The target is 50S ribosomal protein L31e from Thermoprotei.

Target sequence: MSGEIKVWRSKIAPTTRGAIFRAKRWFYATFFSKAPEDKREASKRNWTQLARKLVEETNKEGVSDKGGRVIIYYKDEDGVFTPIRAEVEVYVLEPIKTITVPFTEGSETSENISEVEAEIEEE

Starting nanobody, numbered sequentially along the chain: EVQLVESGGGLVQPGGSLRLSCAASGFTFSESDMSWVRQAPGKGLEWVSYIRAKGNLKNYADSVKGRFTISRDNSKNTLYLQMNSLRAEDTASYYCARIPEENNGKVVWGQGTLVTVSS

The predicted pose of the binder on its target:
């Protein structure tokens, strides 16, 4: 088996098109924004081919507006993004309930803000 | 360290069946998505099947749909691939793969088990 294969997953998005957009943001942040011109252009060509296929296959399957996530298996070949395969998980998303959190103006100190924010971890 | 040991390969006639097993250690098996991947002689990798950590989502390559079944037993840290109606084109080394939870993490493979389908 040649080369080290890595994987990236989006979070579940409200639409598969939105999940593809999240993959686009990850690609540009990881392989484009700080790469030398020759490497970023090679990576962009590969990304563009992958993105086109993702859009085409989700359109063909009629699932562009369904919930979903994108999973990309790839190699980082000396700074060049080389996709191996991708998967789109497709979901029916239904609301369960609405939780109401009332908010009332009042005085508040910042003493507990850092503890609350520490409990709110990025997923 | 992550270790994956595949077994159950061998020589089988077309139309036959085999059950592959993958013994996993060095990670929390019940929290990892897993795959079977195969490589025919002189060919590239082909993802055969995928199963989520909880086992609630499975998928298959078109070439094996309806013939192969992936399963897992999280109490035994074991991944399985039931292969039925085997064909000559299923001849390959079959690898168990652990899919990392963390983004940009490395896929880890076992050493593989050889399946030869020949009359």

All structures and outcomes here come from comparing computed predictions, not from measurement.

## Step 1: Y50W and I99F

The binder's Y50, in CDR2, grazes target Y73, E87 and E89, while I99, in CDR3, rests against target V7 and Y73. With Y50W and I99F, the predicted interface is far worse than that of the starting design. No reliable pose emerges. The larger rings may crowd the target's strands, but neither mutation can be blamed alone.

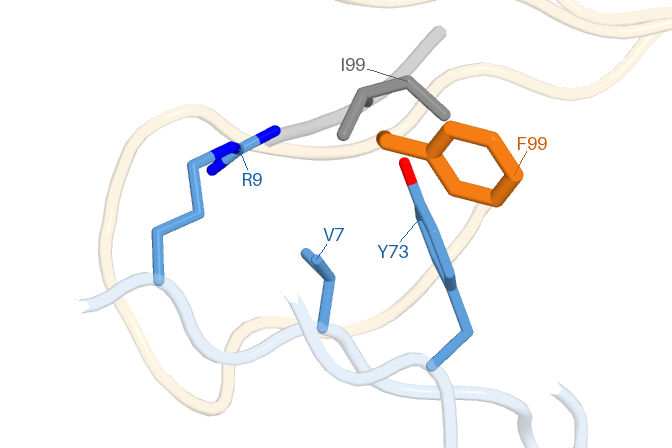
I99F near target V7, R9 and Y73, with the old side chain gray, the new one orange and target residues blue. The close-ups each come from a single predicted structure, whose polar contacts are dashed; the discussion ignores those that don't recur across predictions.

## Step 2: I99L, E101G and K106T

In CDR3, I99 contacts target V7 and Y73, E101 brushes target R9, and K106 leans on target E4. If these mutations are built in, the target is expected to find the binder a far looser partner. The pose is uncertain. Both variants so far replace I99, so its branched shape may matter.

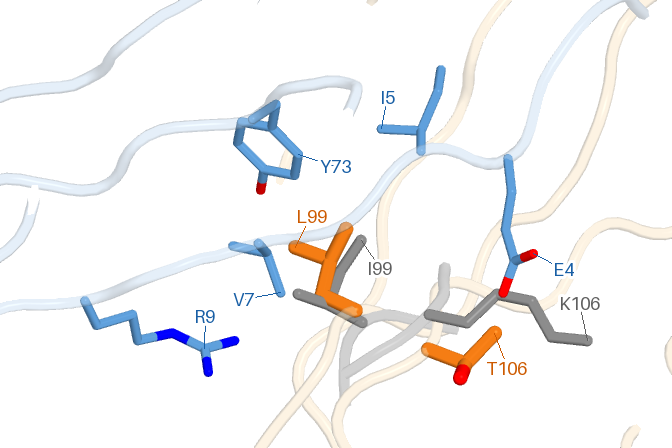
K106T and I99L, overlaid on the earlier pose, near target E4, V7 and Y73.

## Step 3: N56G and K106S

The binder's N56, in CDR2, has no lasting target contact, and K106 lies against target E4. N56G and K106S yield a tighter predicted binder, and both are carried forward.

S106 keeps the contact with E4 and adds a hydrogen bond, which a short hydroxyl side chain may be well placed to make. G56 stays out of contact, but its neighbours change partners. Binder Y50 settles against target E87, and binder R52 gains a salt bridge to E87 while losing a hydrogen bond to target Y91 and a close approach to the positive target R69. Either region could explain the gain.

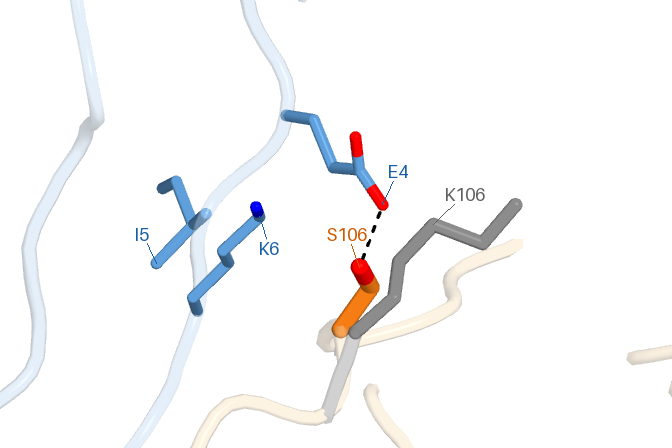
K106S near target E4, I5 and K6.

## Step 4: S32A and G55N

Neither S32 in CDR1 nor G55 in CDR2 touches the target consistently. The modelled grip of this variant tightens, making it the best design so far. A32 and N55 also lack steady partners, so the contacts do not explain the result.

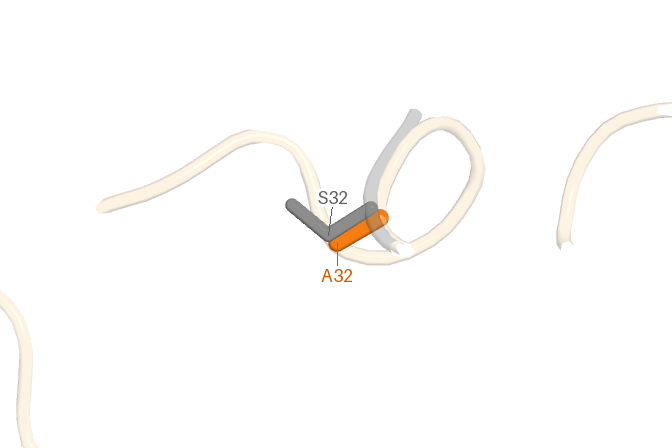
S32A, with no target residue near enough to draw.

## Step 5: D33E and N103I

D33, in CDR1, forms a salt bridge with target R9. N103, in CDR3, lies against target W8 and R9 and hydrogen-bonds to the R9 backbone. The computed interface is far worse than that of the best design so far, with no dependable pose. Isoleucine cannot make a side-chain hydrogen bond, and the longer glutamate may misplace the charge.

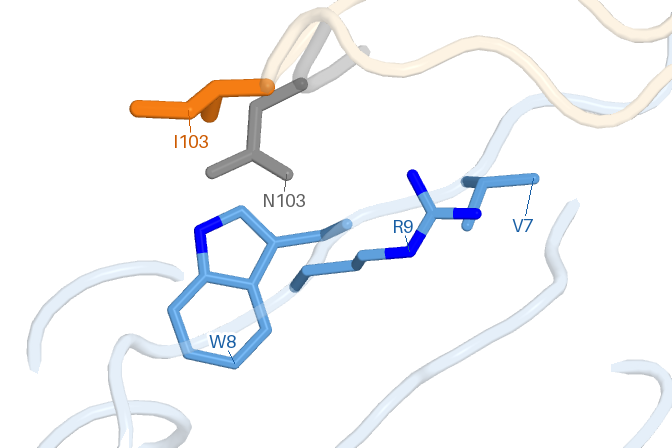
N103I near target V7, W8 and R9.

## Step 6: E101Y, N104G and S106K

In CDR3, E101 makes a backbone hydrogen bond to target R9, and S106 bonds to target E4. N104 pairs its backbone with target V7 and hydrogen-bonds to target W26 and Y74. With these mutations, the target is predicted to find an essentially unchanged partner, and they are not kept.

Y101 and G104 preserve the backbone bonds, but the bonds to W26 and Y74 disappear. K106 forms a salt bridge with E4, while binder R52 loses its bridge to target E87 and again nears target R69. Gains and losses may cancel, or the backbone bonds may matter most.

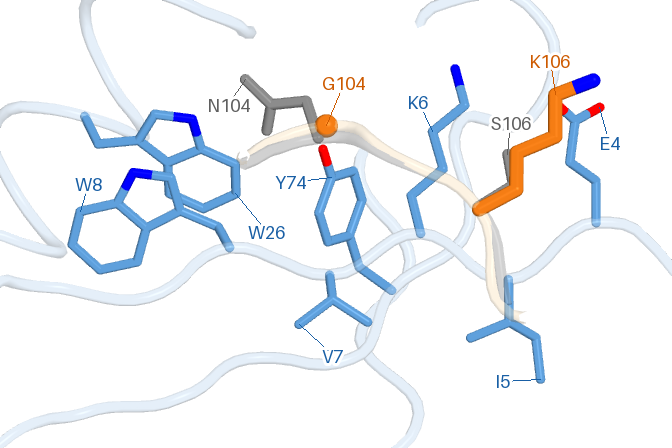
N104G and S106K near target E4, V7, W26 and Y74.

## Step 7: N55G and S106K

The binder's N55 has no steady partner, while S106 hydrogen-bonds to target E4. Restoring the starting residues yields a looser predicted binder, so N55 and S106 stay. G55 is also out of contact, and K106 again bridges to E4. The contacts leave the loss unexplained, but show that an added salt bridge does not guarantee improvement.

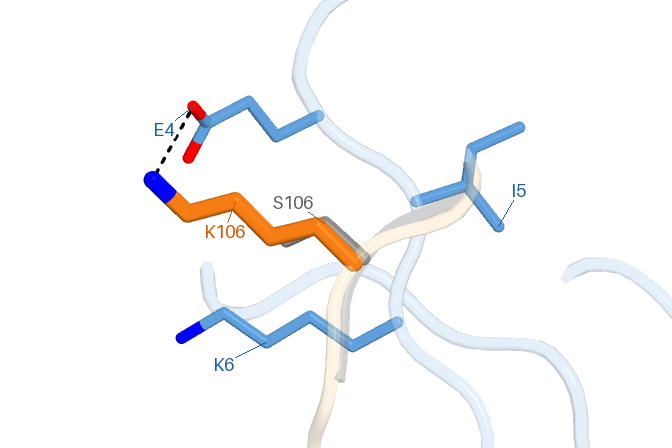
S106K near target E4, I5 and K6.

## Step 8: N103K and N104F

The binder's N103 engages target W8 and R9, and N104 bonds to target V7, W26 and Y74. The predicted grip loosens greatly, and the binder cannot be placed with confidence. Two larger side chains may not fit where CDR3 runs close to the target's backbone.

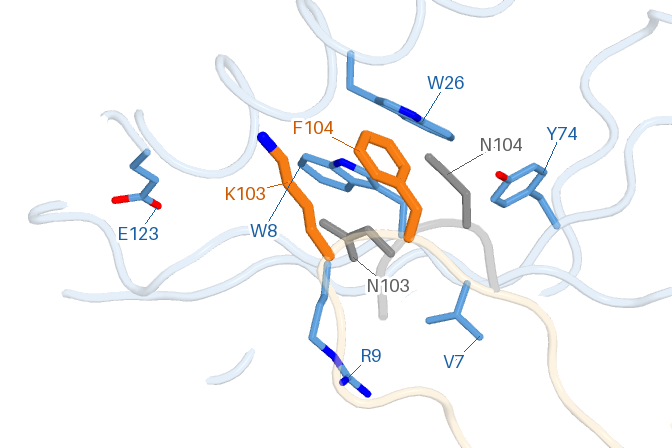
N103K and N104F near target V7, W8, R9, W26 and Y74.

## Step 9: I99L and N104L

The binder's I99 sits against target V7 and Y73, and N104 bonds to target V7, W26 and Y74. With two leucines, the interface is likely far worse than that of the best design so far. No clear pose forms. Leucine moves the branch point at 99 and puts nonpolar bulk at 104, and either could disturb the loop.

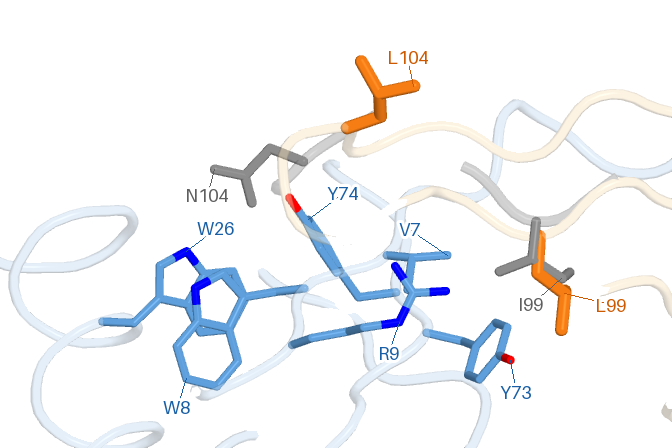
I99L and N104L, overlaid on the earlier pose, near target V7, W26, Y73 and Y74.

## Step 10: R52I and N103R

R52, in CDR2, forms salt bridges with target E87 and E89, while N103 contacts target W8 and R9. Given these mutations, the target is expected to find a much looser partner. The pose is unresolved. Isoleucine cannot pair with the glutamates, and arginine at 103 may be repelled by R9.

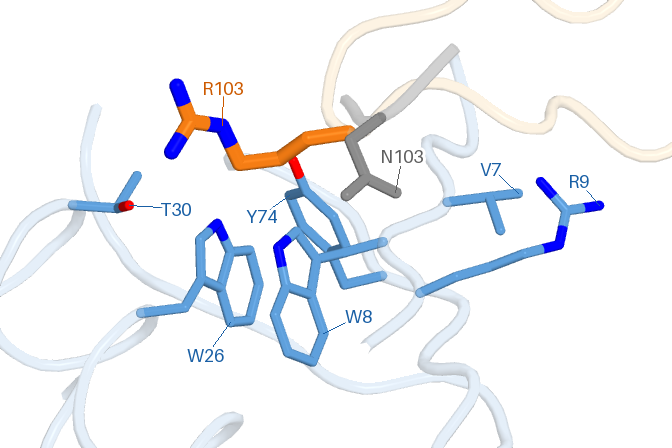
N103R, overlaid on the earlier pose, near target W8, R9 and W26.

## Step 11: Y50E, N103L and G105E

The binder's Y50 contacts target E87, N103 contacts target W8 and R9, and G105 pairs its backbone with target V7. These mutations yield a far looser predicted binder, without a reliable pose. Possible causes include charge repulsion at E87, the loss of N103's hydrogen bond, and crowding at 105.

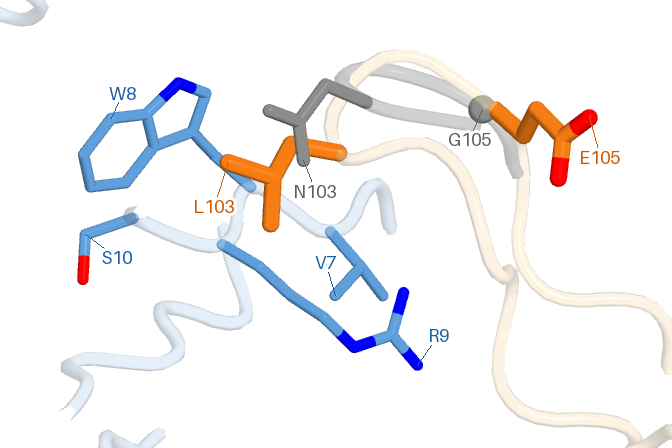
N103L and G105E, overlaid on the earlier pose, near target V7, W8, R9 and S10.

## Step 12: R52K, P100D and S106N

The binder's R52 bridges target E87 and E89, and S106 bonds to target E4. P100, in CDR3, rests on target V7 and makes a backbone hydrogen bond to target R9. The modelled grip loosens sharply, leaving the new contacts unknown. Losing proline may make the loop too flexible, and lysine may span two glutamates less well than arginine.

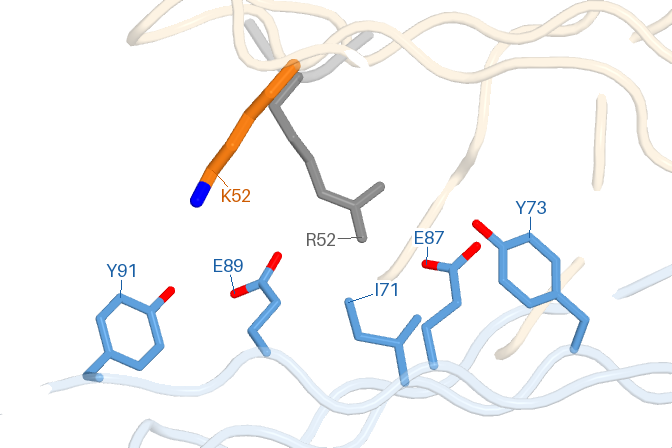
R52K, overlaid on the earlier pose, near target E87, E89 and Y91.

## Step 13: S106D and V107A

In CDR3, S106 bonds to target E4, while V107 lies against target I5 and pairs with its backbone. The predicted interface is far worse than that of the best design so far, and its geometry is uncertain. Aspartate probably repels E4, and alanine offers I5 less hydrophobic surface.

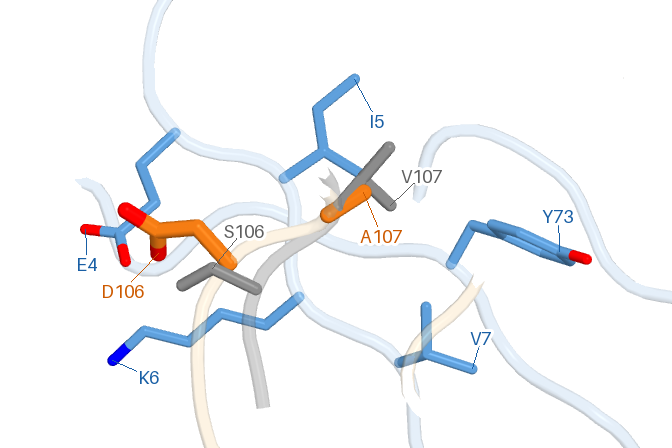
S106D and V107A, overlaid on the earlier pose, near target E4, I5, V7 and Y73.

## Step 14: A53G and V107I

A53, in CDR2, has no persistent target contact, and V107 meets target I5 through both backbone and side chain. With A53G and V107I, the target is predicted to find a tighter partner, and both are kept.

I107 retains the I5 contacts and also reaches target V7 and Y73, although binder W109 loses touch with I5. The extra carbon plausibly fills out this hydrophobic patch. G53 gains no contact, but its contribution cannot be excluded.

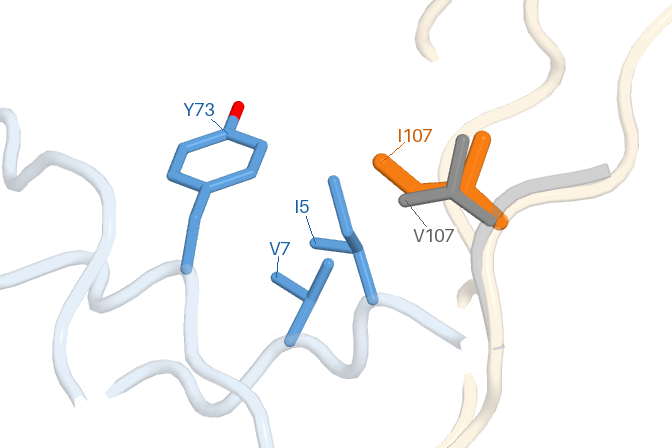
V107I near target I5, V7 and Y73.

## Step 15: R52Y, I99F and S106R

The binder's R52 pairs with target E87 and E89, I99 contacts target V7 and Y73, and S106 bonds to target E4. These mutations yield a far looser binder in the prediction, with no trustworthy pose. Tyrosine cannot replace the salt bridges, and phenylalanine may again be too large at 99.

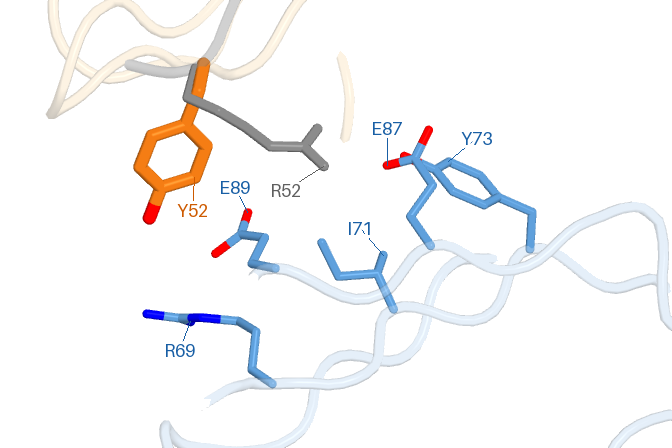
R52Y near target R69, E87 and E89.

## Step 16: Y50D, K58I and N104G

In CDR2, Y50 now only skims target E87, and K58 has no steady partner. N104 bonds to target V7, W26 and Y74. The predicted grip tightens, and all three mutations are carried forward.

G104 keeps only the backbone bond to V7, suggesting, as in step 6, that the asparagine side chain is dispensable. I58 makes no steady contact, and D50 sits near the like-charged E87, normally a penalty. Binder N55 gains a hydrogen bond to target Y91, which may help, but no single mutation can take the credit.

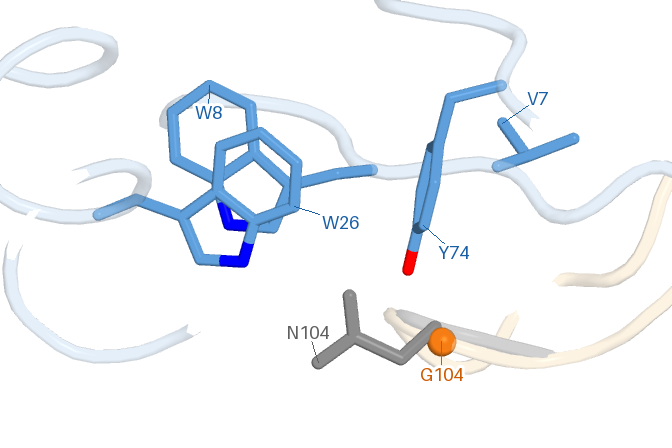
N104G near target V7, W8, W26 and Y74.

## Step 17: N55E and G104Y

The binder's N55 hydrogen-bonds to target Y91, and G104 pairs with the backbone of target V7. The computed interface is far worse than that of the best design so far. E55 loses Y91, Y104 merely brushes V7, and binder E101 loses its backbone bond to target R9. The bulky ring probably pushes CDR3 off the strand, consistent with the variants carrying phenylalanine or leucine at 104.

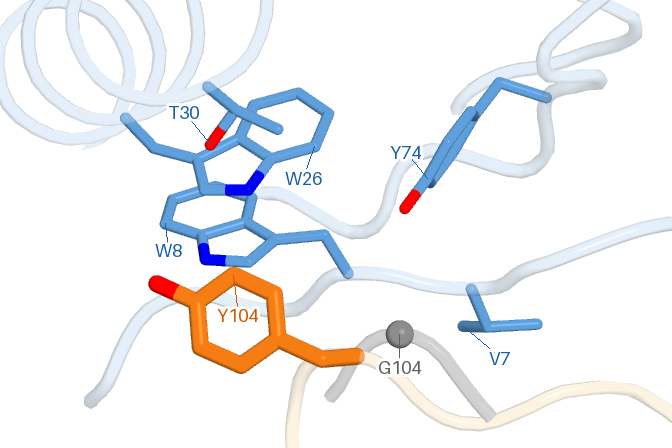
G104Y near target V7, W8, W26, T30 and Y74.

## What the target wants

The best design overall carries S32A, Y50D, A53G, G55N, N56G, K58I, N104G, K106S and V107I. Its interface is confidently modelled and predicted to be far better than the starting one.

Final sequence: EVQLVESGGGLVQPGGSLRLSCAASGFTFSEADMSWVRQAPGKGLEWVSDIRGKNGLINYADSVKGRFTISRDNSKNTLYLQMNSLRAEDTASYYCARIPEENGGSIVWGQGTLVTVSS

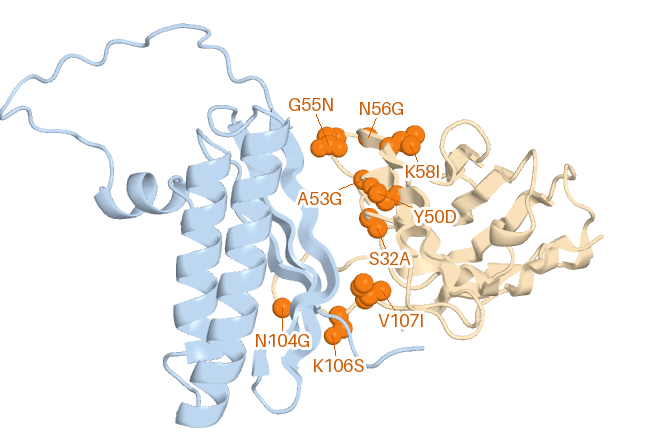
The final complex, with the target pale blue, the binder pale orange and side chains that differ from the start as orange spheres.

The predictions favor a CDR3 that hydrogen-bonds along the target from I5 to R9, using the backbone of binder P100, E101, G104, G105 and I107. They favor glycine or asparagine at 104, asparagine at 103 against target W8 and R9, and a small polar serine at 106 beside target E4. Isoleucines at 99 and 107 cover the hydrophobic patch formed by target I5, V7 and Y73.

Around this core, the favored design matches charges, binder D33 with target R9 and binder R52 with target E87 and E89, while binder N55 bonds to target Y91. In the framework, W47 lies against target Y73 and R85, and L45, Y95 and W109 meet target M1.

The predictions disfavor bulk at binder position 104, an acid at 106 combined with a smaller residue at 107, and every tested variant that replaces D33, R52, I99, P100, N103 or G105. Because the mutations always come in groups, each preference at a single position remains an inference.